# Substitutions in a nanobody designed against peptidyl-tRNA hydrolase

Target, peptidyl-tRNA hydrolase from Bacillota: MRDYRMYILVNEDIKISKGKLAGQVGHAVMSYVYHRMIKPIQERKEYVSLDEYMAEQKKIILKCPQWKLEELEHEGGYFVIRDKGYTQLEPNTLTCVNFGIHTPEELPDWVKELKLYT

Starting nanobody (VHH), numbered sequentially along the chain: QVQLVESVGGLVQPGDSLRLSCAASGPDASKYSMAWFRQVPGKEREFVSHIRLAGPRFYADSVEGRFTISRDSAKRTVYLQMNTLAPEDTAAYYCAAVPPRLTGVVDPEDVVSWGQGTLVTVSS

Here is the predicted structure of the unmutated complex.
Amino acid sequence: MRDYRMYILVNEDIKISKGKLAGQVGHAVMSYVYHRMIKPIQERKEYVSLDEYMAEQKKIILKCPQWKLEELEHEGGYFVIRDKGYTQLEPNTLTCVNFGIHTPEELPDWVKELKLYT
Amino acid sequence: QVQLVESVGGLVQPGDSLRLSCAASGPDASKYSMAWFRQVPGKEREFVSHIRLAGPRFYADSVEGRFTISRDSAKRTVYLQMNTLAPEDTAAYYCAAVPPRLTGVVDPEDVVSWGQGTLVTVSS
Repeated sequence: MRDYRMYILVNEDIKISKGKLAGQVGHAVMSYVYHRMIKPIQERKEYVSLDEYMAEQKKIILKCPQWKLEELEHEGGYFVIRDKGYTQLEPNTLTCVNFGIHTPEELPDWVKELKLYT
Repeated sequence: QVQLVESVGGLVQPGDSLRLSCAASGPDASKYSMAWFRQVPGKEREFVSHIRLAGPRFYADSVEGRFTISRDSAKRTVYLQMNTLAPEDTAAYYCAAVPPRLTGVVDPEDVVSWGQGTLVTVSS
């Protein structure tokens, strides 16, 4: 079984409470899983088995600068979370990006260099 | 608008390694993700590997652990390092430009531009 992990990149350039951040990470996870689940498997090419990932559901939360998160948003195909601004944050604040499920060996070097969110 | 040119392939022995390259040119060359496909005569073109602009890499199960895709953005070149080659790897290999938003396995129908292909033969 391959060592799949979900990588969530959190905007290191914003001030956010622990509770709010936990909710934003929840959005990132749910958006990824929901998208994967609502499309029929035979219409969507599987690059990583979601069933295999679900066995352990490992998640890695990393700090990432806002400019890099914005590059990922521009590239497309990542799940980008922008807060609606109902609480602490300005409307449309970029909070995190779900970079997807990868093995550590498959990660690009720039992701491997990011620090854990603490 | 992107044009793709693969390196010359080759004839190798089982267990050998070979590195393919694909040079991209044209005004849009840096805007696409890159993929490799292969085709055995009489069969459909099959996905081999895909590298996104941000760097995530994806492989077909049949080549994972043996093949490595990489990219040199400054040279606008993508590489396929093929290790531990076996006779079943014999095919025409095609470089492909792919919309940047696509992830994972790429369908041939989504490819923006193809290279002309290069033959890799692994003797049995």

All structures and binding outcomes here are computed predictions rather than measurements.

## 1. p.Pro100His

The substitution p.Pro100His replaces a CDR3 proline that grazes target Glu75 and Gly76. The predicted loss against the starting design is large. No reliable binding pose emerges, possibly because the imidazole fits poorly against this stretch of the target.

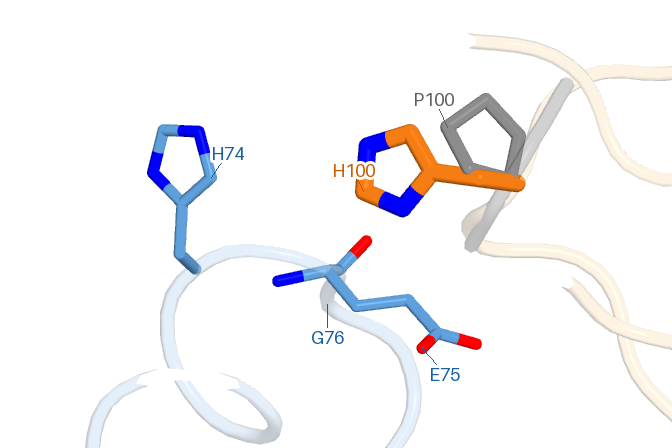
Substitution p.Pro100His overlaid on the earlier pose, with the old side chain gray, the new one orange, and target His74, Glu75 and Gly76 blue. Dashes in these pictures mark polar contacts in a single prediction; the text goes by what most predictions agree on, which may be fewer bonds.

## 2. p.Arg52Asn

In CDR2, Arg52 forms a salt bridge with target Glu75, hydrogen-bonds to the Gly76 backbone and rests against Tyr78. With p.Arg52Asn, predicted affinity decreases sharply. The nanobody cannot be placed with confidence; asparagine, short and neutral, probably cannot reproduce these interactions.

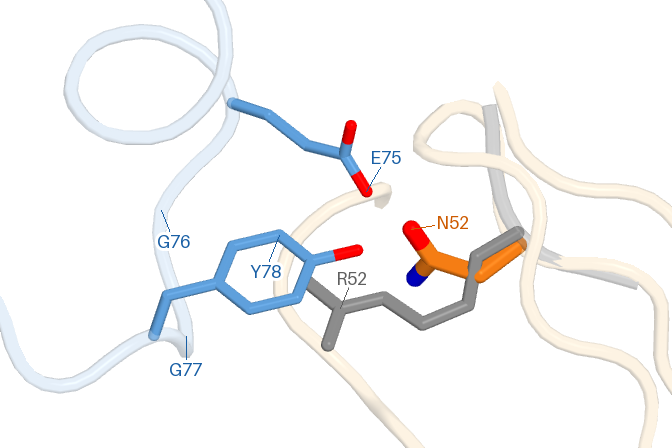
Substitution p.Arg52Asn on the earlier pose, beside target Glu75, Gly76 and Tyr78.

## 3. p.Arg57Lys

The CDR2 arginine replaced in p.Arg57Lys hydrogen-bonds to the backbone of target Glu105 but lies near the positively charged target Lys112. The modelled interface improves, and this variant becomes the current lead. Lys57 makes no persistent contact, suggesting that relief from repulsion outweighs the lost hydrogen bond.

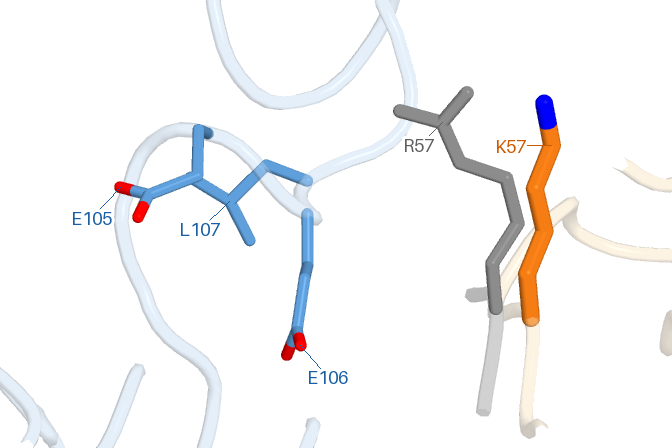
Substitution p.Arg57Lys with target Glu105, Glu106 and Leu107.

## 4. p.Leu53Tyr and p.Gly55Trp

Both substitutions introduce aromatic rings into CDR2, where Leu53 lies against target Glu75 and Gly55 brushes target Pro108. The pair is strongly disfavored by the calculation. No dependable pose results; crowding is plausible, but cannot be assigned to either ring.

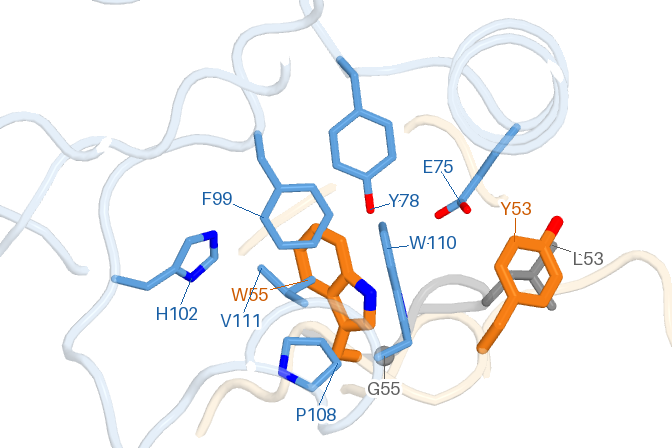
Substitutions p.Leu53Tyr and p.Gly55Trp on the earlier pose, near target Glu75, Phe99, Pro108 and Trp110.

## 5. p.Arg52Trp and p.Gly104Lys

This trial replaces Arg52, the partner of target Glu75, and CDR3 Gly104, which skims target Lys45 and Glu46. A large predicted loss follows. The binding mode becomes uncertain. Tryptophan cannot form the salt bridge and the new lysine may repel target Lys45, so either could be responsible.

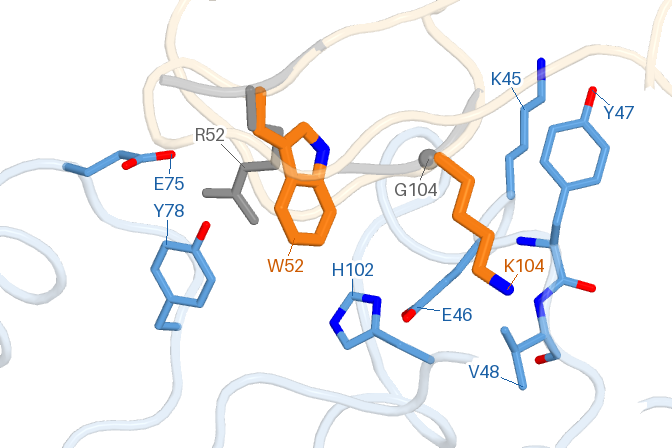
Substitutions p.Arg52Trp and p.Gly104Lys on the earlier pose, with target Lys45, Glu46, Glu75 and Tyr78.

## 6. p.Gly55Lys and p.Val105Glu

Charges enter at Gly55, marginally in contact with target Pro108, and at CDR3 Val105, which leans on target Lys45 and Tyr47. The modelled interface deteriorates severely, leaving no credible pose. Lysine may lack room at position 55, or glutamate may be a poor replacement for valine's nonpolar surface.

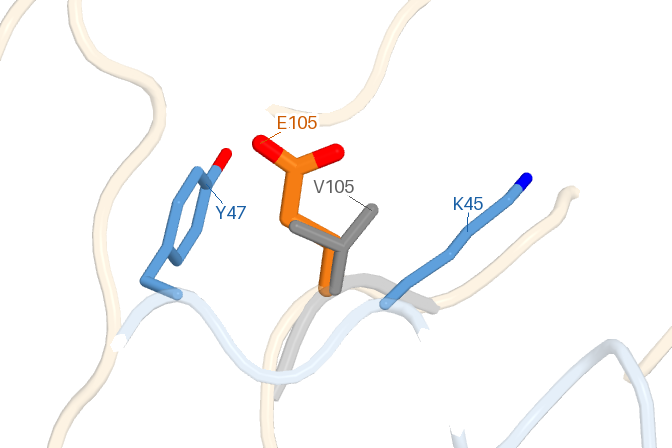
Substitution p.Val105Glu on the earlier pose, beside target Lys45 and Tyr47.

## 7. p.Asp107Glu and p.Asp110Arg

In CDR3, Asp107 forms a salt bridge with target Lys45, while Asp110 has no lasting target contact. Predicted affinity decreases when both are replaced. Glu107 nevertheless keeps the bridge and Arg110 adds one to target Glu46, so the contacts do not explain the loss.

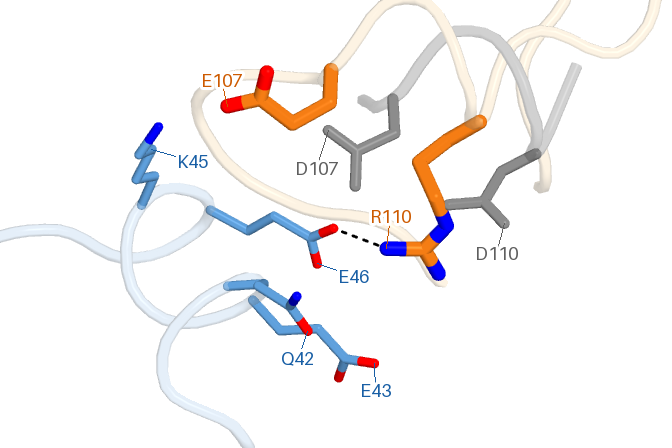
Substitutions p.Asp107Glu and p.Asp110Arg with target Gln42, Glu43, Lys45 and Glu46.

## 8. p.Leu53Pro and p.Val105Asp

Two aliphatic residues change: Leu53, against target Glu75, and Val105, against target Lys45 and Tyr47. The calculation heavily disfavors the combination and finds no reliable pose. Proline may distort CDR2, or aspartate may be costly to desolvate where valine sat.

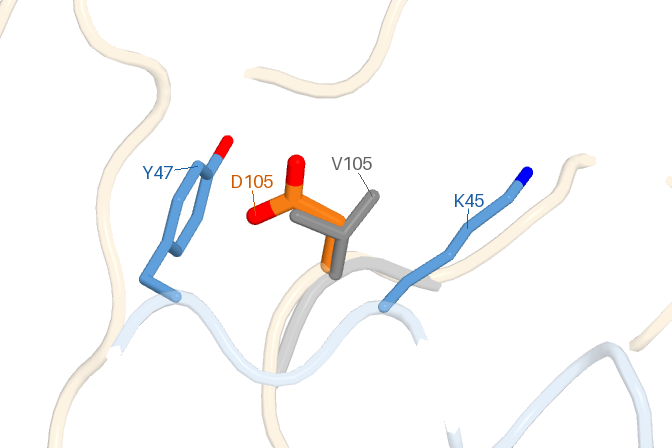
Substitution p.Val105Asp on the earlier pose, next to target Lys45 and Tyr47.

## 9. p.Pro100Tyr and p.Leu102His

Within CDR3, Pro100 lightly contacts target Glu75 and Gly76, and Leu102 has no consistent partner. Replacing both gives a large predicted loss. The complex is poorly defined, perhaps because a ring at position 100 is again hard to accommodate, although His102 may contribute.

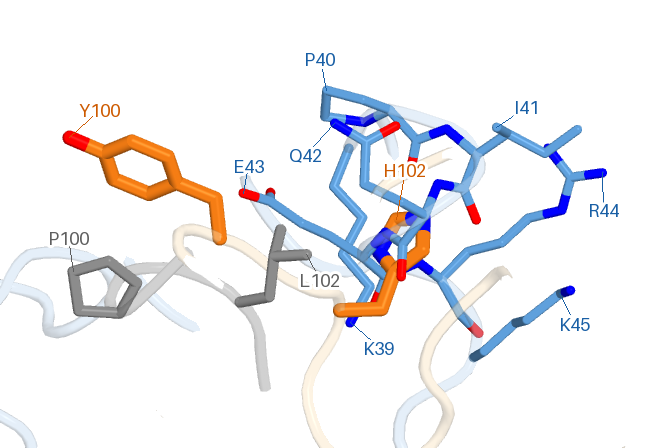
Substitutions p.Pro100Tyr and p.Leu102His on the earlier pose, with target Lys39 through Lys45.

## 10. p.Arg52Tyr and p.Gly104Ala

Tyrosine replaces the arginine that engages target Glu75, Gly76 and Tyr78, and alanine replaces the glycine bordering target Lys45 and Glu46. Predicted affinity decreases steeply, and no convincing pose remains. Losing Arg52 is probably sufficient, as in trial 2, leaving the effect of Ala104 unknown.

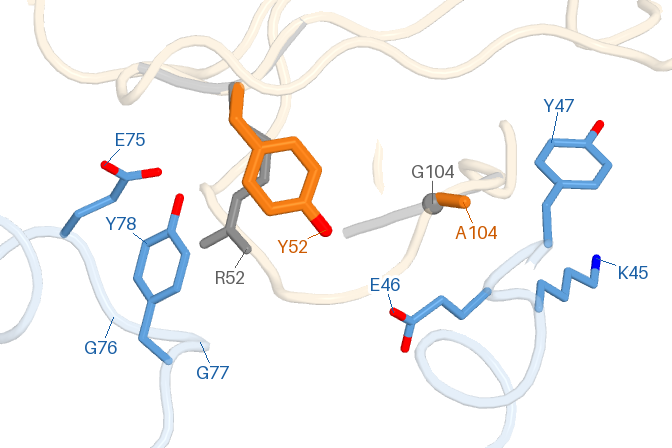
Substitutions p.Arg52Tyr and p.Gly104Ala on the earlier pose, near target Lys45, Glu46, Glu75 and Tyr78.

## 11. p.Leu53Ile and p.Pro56Val

In CDR2, Leu53 rests on target Glu75, and Pro56 on target Phe99 and His102. The two substitutions bring a predicted gain and join Lys57 in the current lead.

Ile53 and Val56 keep the same partners. Lys57 gains a backbone-to-backbone hydrogen bond with target Glu106, and binder framework Glu64 no longer lies near that residue's like charge. The β-branched side chains may seat the loop better, though their contributions are not separated.

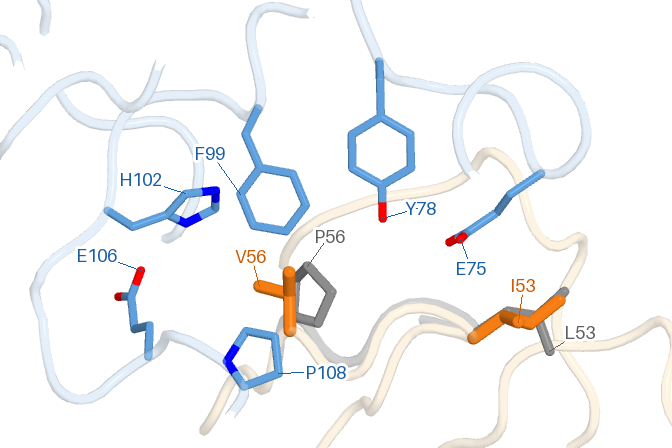
Substitutions p.Leu53Ile and p.Pro56Val with target Glu75, Phe99, His102 and Glu106.

## 12. p.Ala54Tyr

The substitution p.Ala54Tyr enlarges a CDR2 residue whose backbone hydrogen-bonds to target Glu75 and Trp110. The modelled interface deteriorates markedly. No trustworthy pose is found, probably because such a close backbone approach leaves little room for a large side chain.

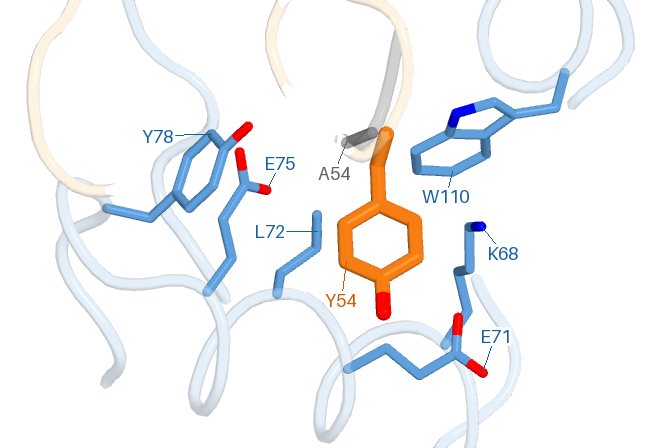
Substitution p.Ala54Tyr among target Leu72, Glu75, Tyr78 and Trp110.

## 13. p.Pro100Asn

With p.Pro100Asn, a small amide replaces the proline at the edge of target Glu75 and Gly76. The predicted loss is large. Asn100 touches the same residues just as faintly, while binder Val105 gains packing against target Tyr47 and binder Arg101 loses its contact with target Gly76. CDR3 may shift without a compensating bond from position 100, although these modest changes hardly explain the size of the loss.

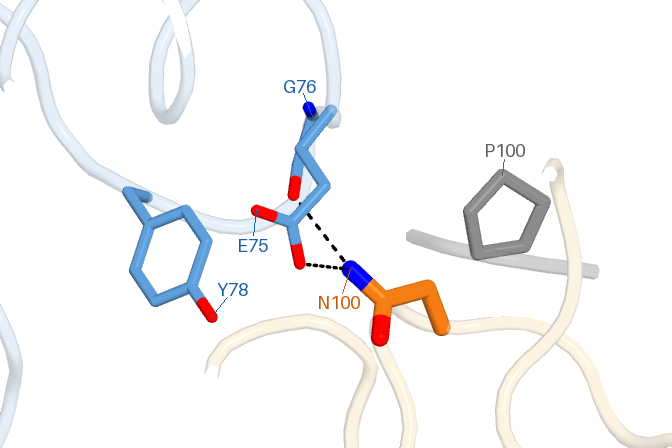
Substitution p.Pro100Asn beside target Glu75, Gly76 and Tyr78.

## 14. p.Val56Pro and p.Lys57Arg

The starting residues return in place of Val56, which contacts target Phe99 and His102, and Lys57, whose backbone bonds to target Glu106. This reversion is disfavored by the calculation.

Pro56 retains the packing and also reaches target Pro108, but the backbone bond disappears. Arg57 again approaches target Lys112, and binder Glu64 approaches target Glu106. The lost bond and renewed repulsions plausibly account for the result.

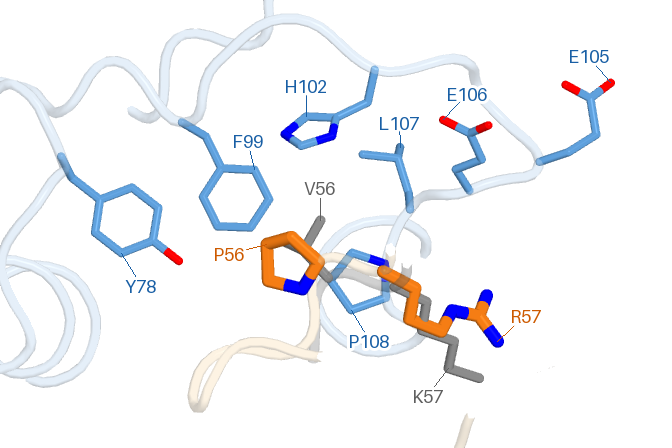
Substitutions p.Val56Pro and p.Lys57Arg with target Phe99, His102, Glu106 and Pro108.

## 15. p.Tyr59Gln and p.Arg101Trp

Tyr59 in CDR2 has no stable target contact, and Arg101 in CDR3 lies against target Gly76. With both replaced, predicted affinity is essentially unchanged, and the current lead stands. Gln59 remains unengaged and Trp101 still covers Gly76, suggesting that this contact depends on surface more than charge.

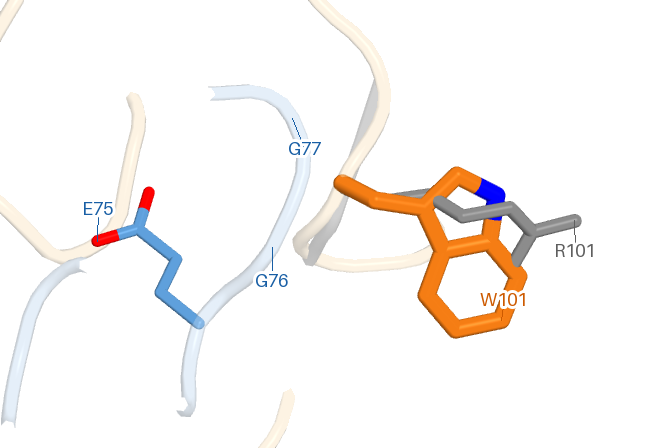
Substitution p.Arg101Trp next to target Glu75, Gly76 and Gly77.

## 16. p.Tyr59Leu and p.Pro100Arg

This trial changes the unengaged Tyr59 together with Pro100, which only grazes target Glu75 and Gly76. Predicted affinity increases, and both substitutions enter the current lead.

Arg100 hydrogen-bonds to the backbones of target His74 and Glu75 and to the His74 side chain, and packs against both residues. Ile53 gains a backbone hydrogen bond to target Glu75, and Lys57 bonds to the backbone of target Leu107, while binder Glu64 loses a salt bridge with target Arg2.

Arginine's length and hydrogen-bond donors may let it engage this helix end where histidine, tyrosine and asparagine cannot. Leu59 makes no lasting contact, but its effect is not separated from that of Arg100.

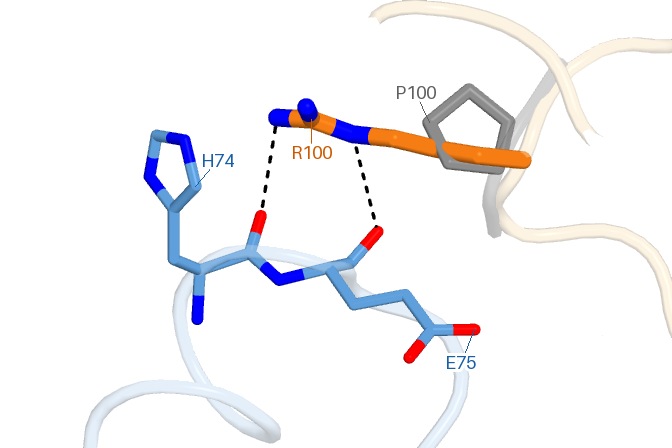
Substitution p.Pro100Arg with target His74 and Glu75.

## 17. p.Arg52Tyr and p.Leu102Val

In the current lead, Arg52 still engages target Glu75, Gly76 and Tyr78, and Leu102 brushes target Gln42 and Glu43. Replacing them is strongly disfavored by the calculation. As with every Arg52 replacement tried, the pose becomes unreliable, which points to the lost arginine without excluding an effect of Val102.

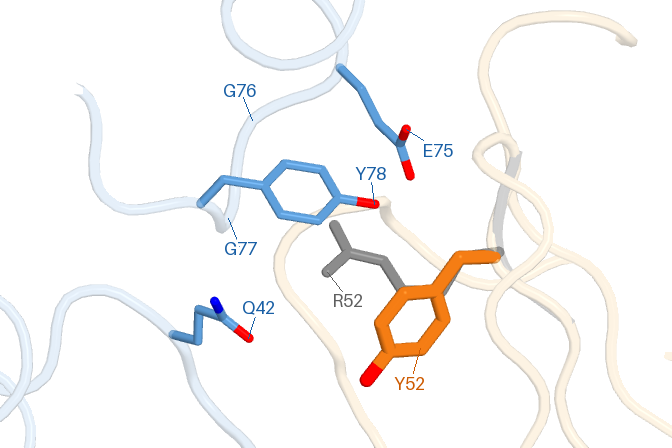
Substitution p.Arg52Tyr on the earlier pose, with target Gln42, Glu75, Gly76 and Tyr78.

## Final design and target preferences

The best design overall comes from trial 16: QVQLVESVGGLVQPGDSLRLSCAASGPDASKYSMAWFRQVPGKEREFVSHIRIAGVKFLADSVEGRFTISRDSAKRTVYLQMNTLAPEDTAAYYCAAVPRRLTGVVDPEDVVSWGQGTLVTVSS

It carries p.Leu53Ile, p.Pro56Val, p.Arg57Lys, p.Tyr59Leu and p.Pro100Arg. Its interface is modelled with confidence, and the predicted gain over the starting nanobody is large.

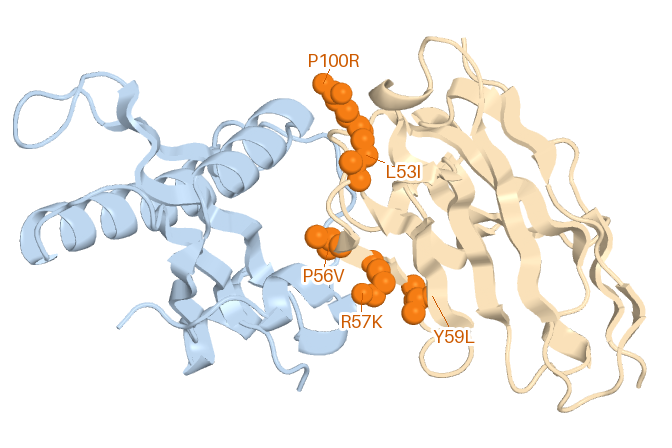
The final complex, with the target pale blue, the binder pale orange and side chains that differ from the start as orange spheres.

The predictions favor a binder centered on target Glu75 and the adjoining loop. Binder Arg52 supplies a salt bridge, a hydrogen bond and packing, while Arg100 engages the helix end at target His74 and Glu75. An aliphatic residue at position 53 and a small one at 54 suit the close approach of the CDR2 backbone.

Around this center, the favored design places nonpolar Val56 against target Phe99, and aromatic Phe58 against target Tyr47, His102 and Glu106. Lysine is preferred to arginine at position 57, where it bonds to the backbone of target Glu106 and Leu107. Binder Asp107 pairs with target Lys45, and position 101 appears to accept either arginine or tryptophan over target Gly76.

The predictions disfavor replacing Arg52, placing tyrosine at 54, or placing histidine or asparagine at 100. Large residues at 55, tyrosine or proline at 53, and acidic residues at 105 also appear best avoided, although that evidence comes only from paired substitutions.